Design review of a nanobody against a DUF4160 domain-containing protein

The binder covers a helix near the C-terminus of its target, a DUF4160 domain-containing protein from Alphaproteobacteria, along with nearby loops and the chain ends. The helix presents hydrophobic side chains flanked by arginines and glutamates. All structures and binding effects described here are computed estimates that experiments would have to confirm.

Target sequence: MMTTVTQIGKIKISVYADDHNPPHFHVASPEAVAIVRIRDVVVIGGDEAHAHVKVAIEWAKRHRERIALVWIEMNG

Starting nanobody: QVQLQESGGGLVQAGGSLRLSCAASGSTFSDYAYGWYRQAPGKQRELLASIDTDGSTSYADSVKDRFTISRDNAKNTVYLQINSLKPEDTAVYYCNSINSELLDVDFGYWGQGTQVTVSS

This is the structural model for those sequences.
Amino acid sequence: MMTTVTQIGKIKISVYADDHNPPHFHVASPEAVAIVRIRDVVVIGGDEAHAHVKVAIEWAKRHRERIALVWIEMNG
Amino acid sequence: QVQLQESGGGLVQAGGSLRLSCAASGSTFSDYAYGWYRQAPGKQRELLASIDTDGSTSYADSVKDRFTISRDNAKNTVYLQINSLKPEDTAVYYCNSINSELLDVDFGYWGQGTQVTVSS
């Protein structure tokens, strides 16, 4: 089960239910995927260098609290 | 650590309004962002509204025109004004919080919530 936190053009930022590692979110676009730790917005898997992932990271830095509240919704 | 107590629910006719309260106890209320959630029987819990430490708000599309989240830092309380209520809004409503400075991995303290029941 997955909830989309936001979509920036083709780039989706999502949180999955029953996800166990440190609290994290997923970035997905047609060209790139990444897994990003919520605490410090650090890429822990996937294509950190891709422009779509960088856009998602900049958005996420400004909205960390909102992403964390969605994590609580899905996994809390 | 913040402790949260929900109140303000009840039985209400469709089209009516309620104001839900989330009272926080603790010395650091202003360091937290807050969210209001609901869960109806047999459904997954859903984030309805959030309010950040700077007062910025966000809403789920399903409630955006009818619900308003606010905070009163002097009273250590977060509110959810819920207007134009429909039977499908019937659920237990919960608040939760996250420490904006720490964004700790140890998330989520769910209380008993407050029941909202909307009759047709």

Numbering runs sequentially along each chain and follows no antibody scheme. At the start, the binder's CDR1 and CDR2 gather around target E65 and R66, while CDR3 lies over target P23, R64, E65, A68, L69, W71 and I72. Framework residues Y37, L47 and W110 meet the stretch from target L69 to E73. Each round alters the incumbent, the best design so far, and is judged against it.

Round 1 makes G108S in CDR3, where the glycine has no steady contact with the target. The prediction is that binding goes up, and the variant becomes the incumbent. S108 packs on target I72, and the loop's contacts shift: binder V105 picks up target W71 and I72 as F107 gives them up. Binder L103 reaches target E65, while S100 loses its hydrogen bond there. Serine may help both by adding a contact and by restraining a flexible backbone.

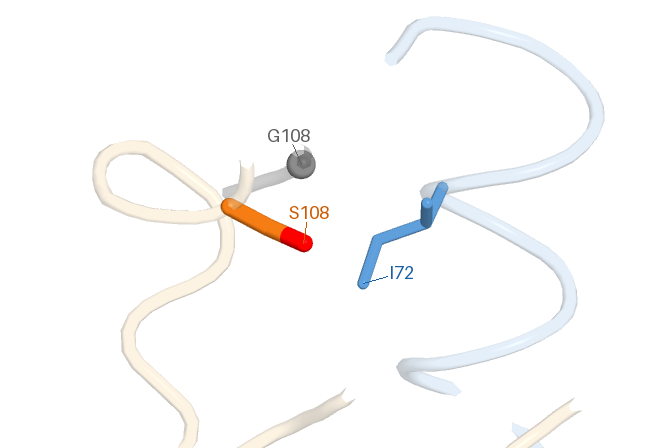
G108S beside target I72, with the old side chain in gray, the new one in orange and target residues in blue. Dashes in these pictures mark polar contacts in a single prediction; the text counts only contacts that most of the models share.

Round 2 tries V105E in CDR3, replacing a valine that rests on target P23, A68, W71 and I72. The variant's predicted affinity sinks far below the incumbent's. The model cannot place this binder with confidence, so its contacts are unknown. A carboxylate is probably a poor match for so nonpolar a patch.

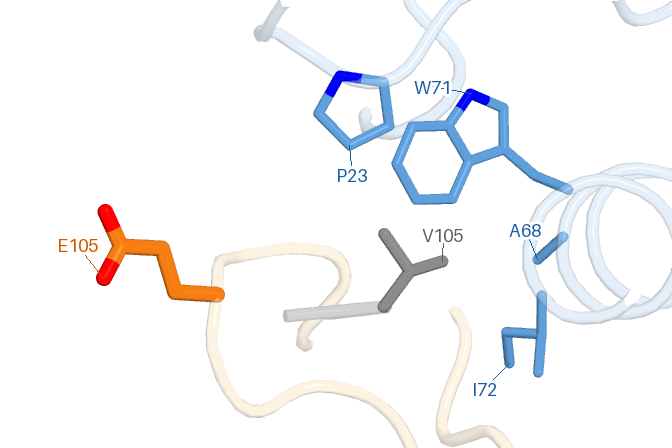
V105E laid onto the earlier design's pose, with target P23, A68, W71 and I72.

Round 3 makes S100K, at a CDR3 serine that packs on target E65. Modelled binding is weaker than the incumbent's. K100 still touches E65 and makes a backbone hydrogen bond to target R64, but no salt bridge appears. Binder I98 gains contact with E65, while T53 loses its hydrogen bonds and packing there. The long lysine seems to disturb the arrangement around the glutamate despite its complementary charge.

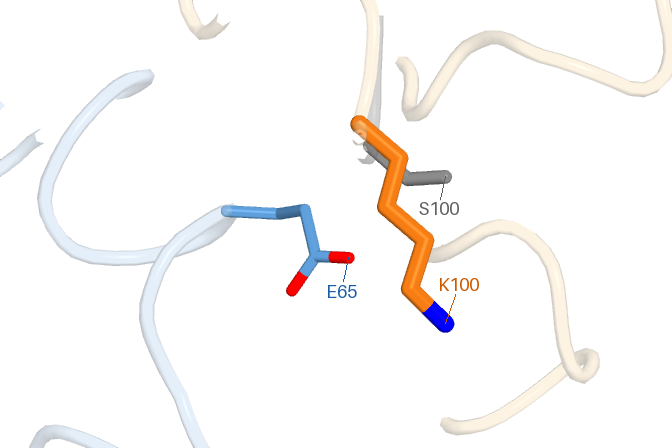
S100K beside target E65.

Round 4 tests V105Y, at the valine lying against target P23, A68, W71 and I72. With this change, the binder's hold is expected to loosen sharply. No reliable pose emerges. Tyrosine offers plenty of nonpolar surface, so the likelier problem is that its ring is too large for the space valine fills.

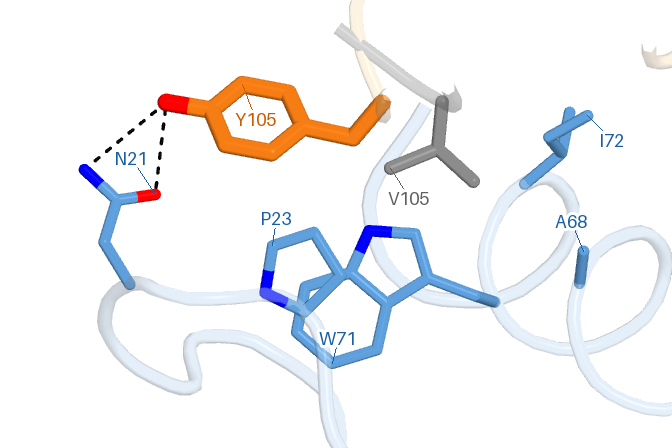
V105Y with target N21, P23, A68, W71 and I72.

Round 5 makes D52Y in CDR2, where the aspartate presses against target E65, one negative charge beside another. The computed call is that binding rises, and Y52 is carried forward. The tyrosine packs on target E65, R66 and L69. Binder S100 regains its hydrogen bond to E65, while S58 loses its hydrogen bond and packing with R66. The ring plausibly helps by removing the repulsion and covering the aliphatic parts of these helix side chains.

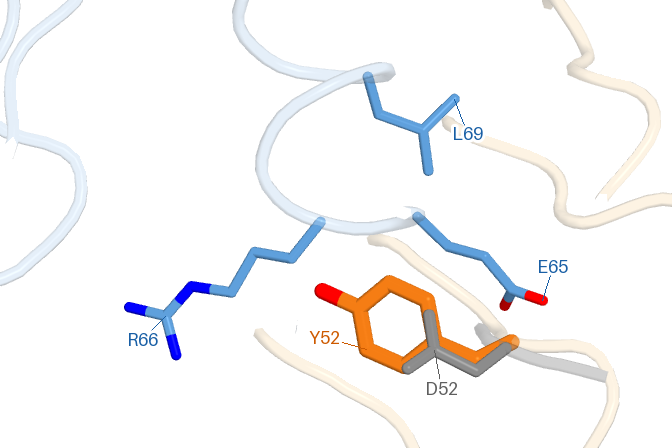
D52Y with target E65, R66 and L69.

Round 6 combines N96P and L102F in CDR3. Binder N96 packs on target I72, and L102 only grazes target R39. Predicted affinity falls far below the incumbent's, and the complex has no trustworthy pose. Proline could distort the base of the loop, or phenylalanine could crowd the edge of the site, but the two effects cannot be separated.

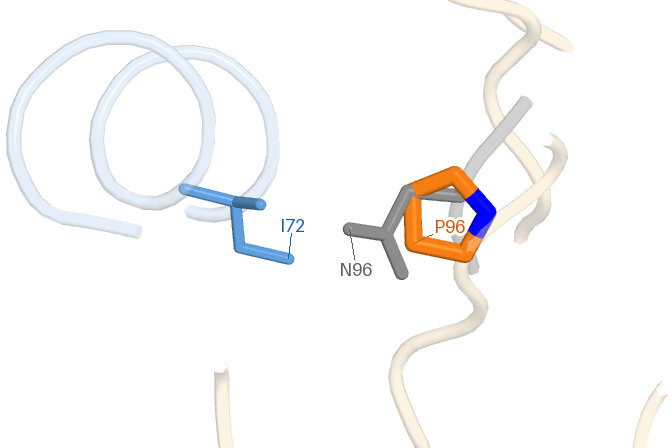
N96P beside target I72.

Round 7 tries Y34W in CDR1, where the tyrosine makes only glancing contact with target L69. Modelled binding is on par with the incumbent, which stays. Tryptophan is just as marginal against L69, suggesting that a larger ring here adds little useful surface.

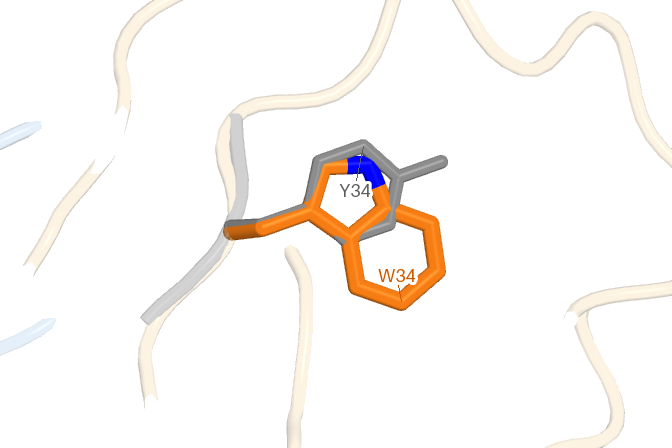
Close-up of Y34W, with no target residue near enough to be drawn.

Round 8 makes Y52I, replacing the ring that spans target E65, R66 and L69. The binder's hold is predicted to loosen. Isoleucine touches only E65, and binder T53 stops packing on that residue. Hydrophobicity alone appears insufficient, probably because a short, branched side chain lacks the ring's reach.

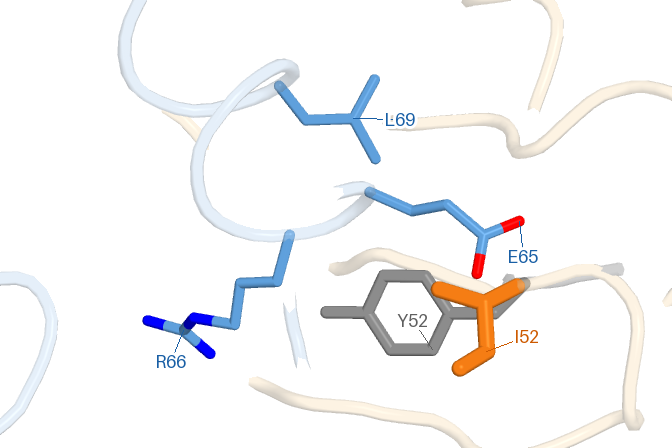
Y52I with target E65, R66 and L69.

Round 9 tests S100Y, where the serine packs on target E65 and hydrogen-bonds to it. The prediction here is that binding goes down. Y100 keeps the packing but loses the hydrogen bond. Lysine also fared worse, at a time when serine lacked that bond, so a preference for a small side chain fits both results better than the bond alone does.

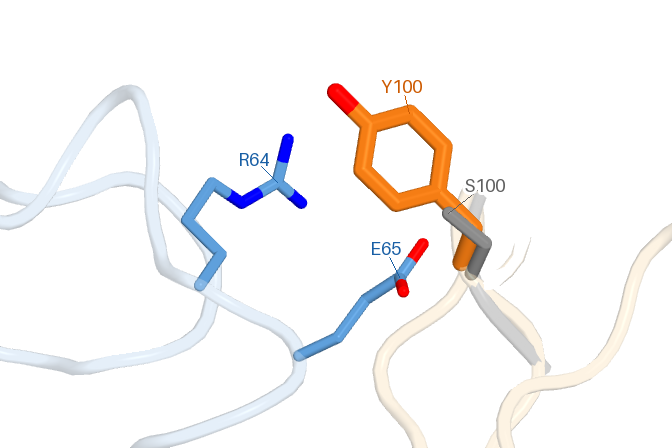
S100Y with target R64 and E65.

Round 10 tries Y52W, again at the tyrosine covering target E65, R66 and L69. The variant's affinity is expected to drop far below the incumbent's. Its placement is too uncertain to assign contacts. The fused rings may be too wide to fit between CDR2 and the helix.

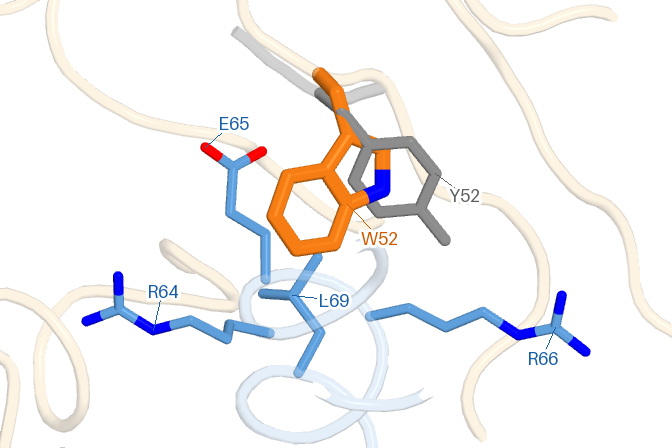
Y52W laid onto the earlier design's pose, with target R64, E65, R66 and L69.

Round 11 pairs N96F with E101T in CDR3. Binder N96 sits against target I72, and E101 just brushes target R64. Computed binding is much weaker than the incumbent's, with no dependable pose. As in round 6, a pair that alters N96 fares badly. That casts suspicion on this position, though the threonine could also contribute.

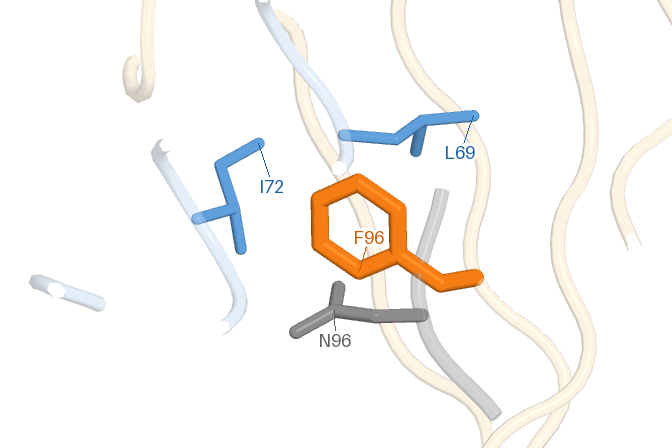
N96F with target L69 and I72.

Round 12 makes Y52K and S108N together. The tyrosine contacts target E65, R66 and L69, and the serine contacts target I72. With both changes present, the predicted hold loosens greatly, and the model settles on no convincing pose. Lysine would bring a positive charge near R66, and asparagine would add polar bulk beside I72. Either or both could be responsible.

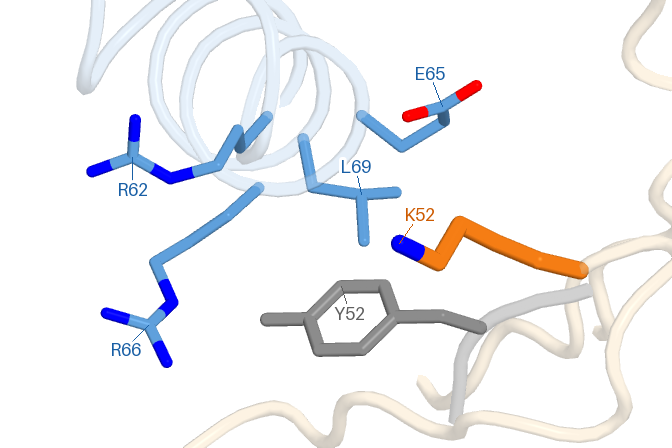
Y52K with target R62, E65, R66 and L69.

Round 13 tests Y52N, exchanging the ring on target E65, R66 and L69 for a small amide. The modelled call is that binding declines. N52 touches only E65, and binder T53 loses its backbone hydrogen bond and packing there. Asparagine resembles the original aspartate without the charge, so relief of repulsion is unlikely to be all that tyrosine provides.

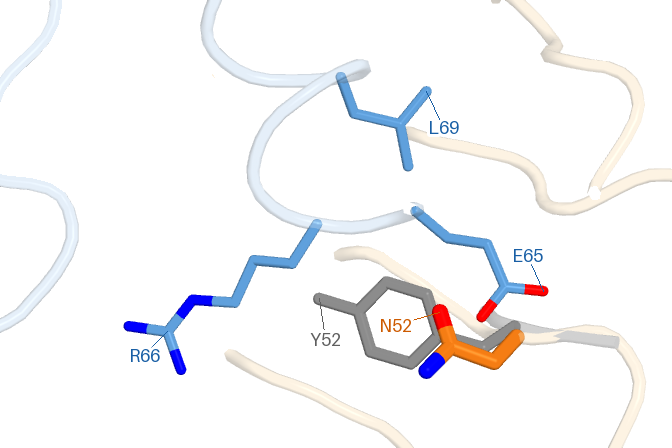
Y52N with target E65, R66 and L69.

Round 14 makes I98Y in CDR3, where isoleucine lies on target A68, L69 and I72. Predicted affinity stays about level with the incumbent's, and the change is not kept. Y98 hydrogen-bonds to target R64 and packs on E65 and A68, leaving L69 and I72. Binder R45 gains a hydrogen bond to the backbone of target G76, but S100 loses E65 and L103 loses R64. The gains and losses appear to cancel.

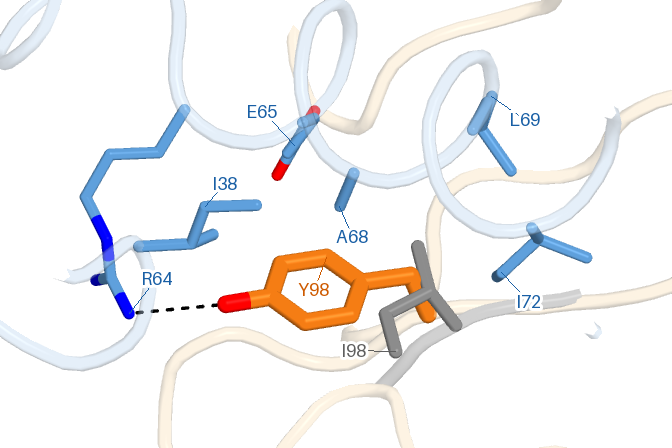
I98Y with target I38, R64, E65, A68, L69 and I72.

Round 15 tries N96D alone, at the asparagine that packs on target I72. Binding is computed to be far weaker than the incumbent's. D96 makes only faint contact with target L69 and I72. Other contacts go too: binder S100's hydrogen bond to E65, V105's packing on P23 and W110's packing on G76. Because size hardly changes, the likely cause is a charge placed against the hydrophobic face of the helix.

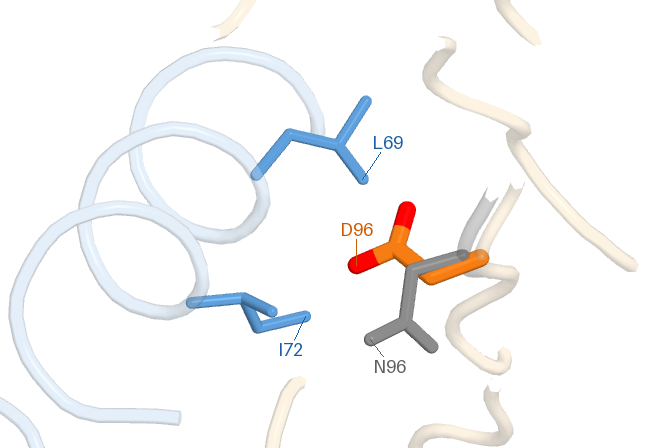
N96D with target L69 and I72.

Round 16 combines D31S in CDR1 with F107K in CDR3. Neither old residue has a steady target contact in the incumbent. The binder's hold is predicted to tighten, and both changes are carried forward. Neither new residue makes a steady contact either. Binder D106 now packs on target P23, and S100 loses its hydrogen bond to E65. These contacts do not explain the gain. A more positive net charge or a shift in loop shape might, but neither change can be credited alone.

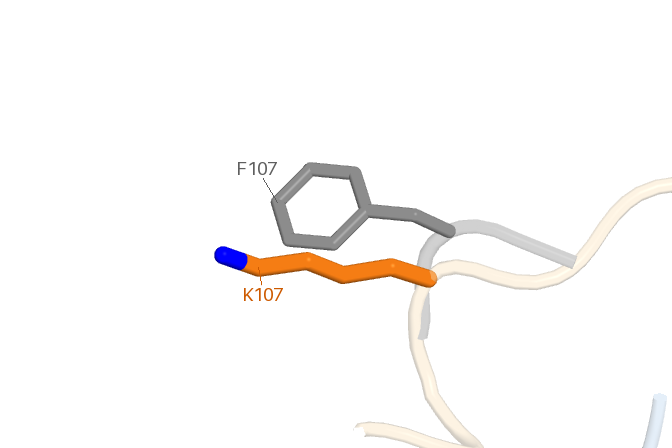
Close-up of F107K, with no target residue near enough to be drawn.

Round 17 applies V105E to this incumbent, whose valine still packs on target P23, A68, W71 and I72. The prediction is that binding goes down, though less steeply than in round 2. E105 abandons that patch and touches target N21, while binder S100 recovers its hydrogen bond to E65. The glutamate seems to turn away from the nonpolar surface, forfeiting the valine's packing.

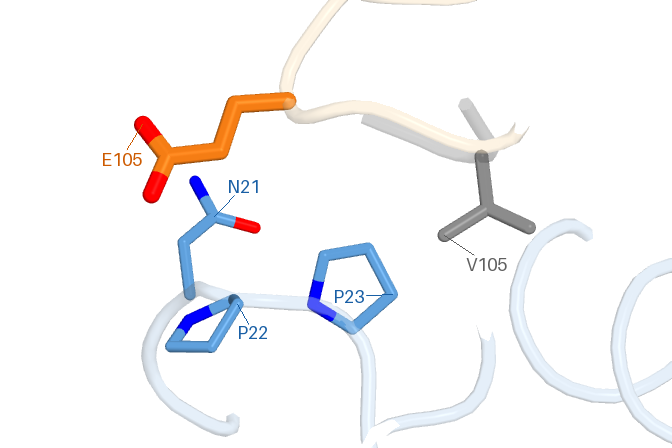
V105E with the old binder laid onto the new pose, showing target N21, P22 and P23.

Round 18 makes Y52F, removing the hydroxyl from a tyrosine that now packs on target E65 and R66. Predicted affinity is about level with the incumbent's, so tyrosine stays. F52 touches the same residues, which suggests that the ring does the work and the hydroxyl matters little.

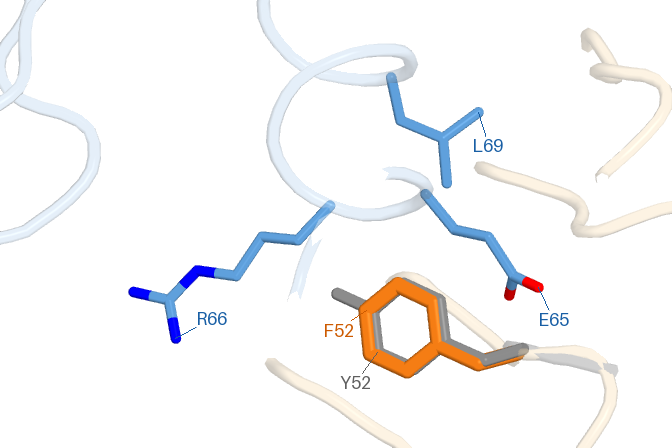
Y52F with target E65, R66 and L69.

The best design overall comes from round 16 and carries D31S, D52Y, F107K and G108S. It is predicted to bind far better than the starting nanobody, and its interface is modelled with confidence.

Final sequence: QVQLQESGGGLVQAGGSLRLSCAASGSTFSSYAYGWYRQAPGKQRELLASIYTDGSTSYADSVKDRFTISRDNAKNTVYLQINSLKPEDTAVYYCNSINSELLDVDKSYWGQGTQVTVSS

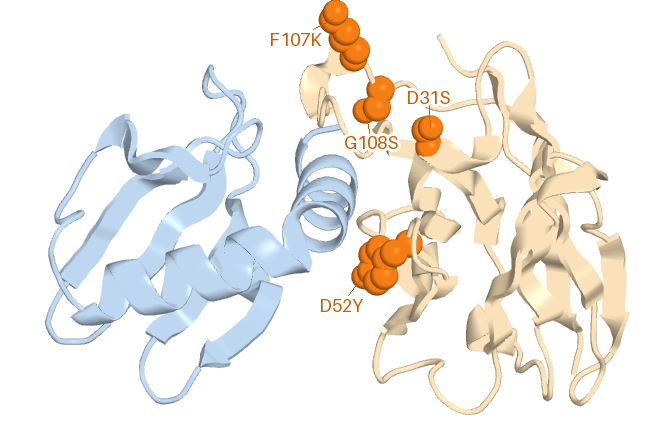
The whole final complex, with the target in pale blue, the binder in pale orange and side chains that differ from the start as orange spheres.

The predictions favor a binder that covers the hydrophobic face of the helix with compact, uncharged side chains. Target I72 is central, meeting binder N96, I98, V105, S108 and W110. Valine suits position 105, against target P23, A68, W71 and I72, and neutral asparagine suits 96. Serine is favored over glycine at 108, while 98 accepts isoleucine or tyrosine. The framework supplies further contacts, untested by substitution: binder Y37 and L47 meet target L69 and E73, and R45 and W110 hydrogen-bond to the backbone of target G76.

Around target E65 and R66, the predictions favor a single aromatic ring at binder position 52, either tyrosine or phenylalanine, and a small residue such as serine at 100. Binder T53 hydrogen-bonds to E65, and several variants with weaker predicted binding disturb its contacts. S31 and K107 are favored as a pair, for reasons that remain unclear. The choices to avoid are an acid at 96 or 105, a large ring at 105, lysine or tyrosine at 100, and anything at 52 that is too short to reach along the helix or as wide as tryptophan.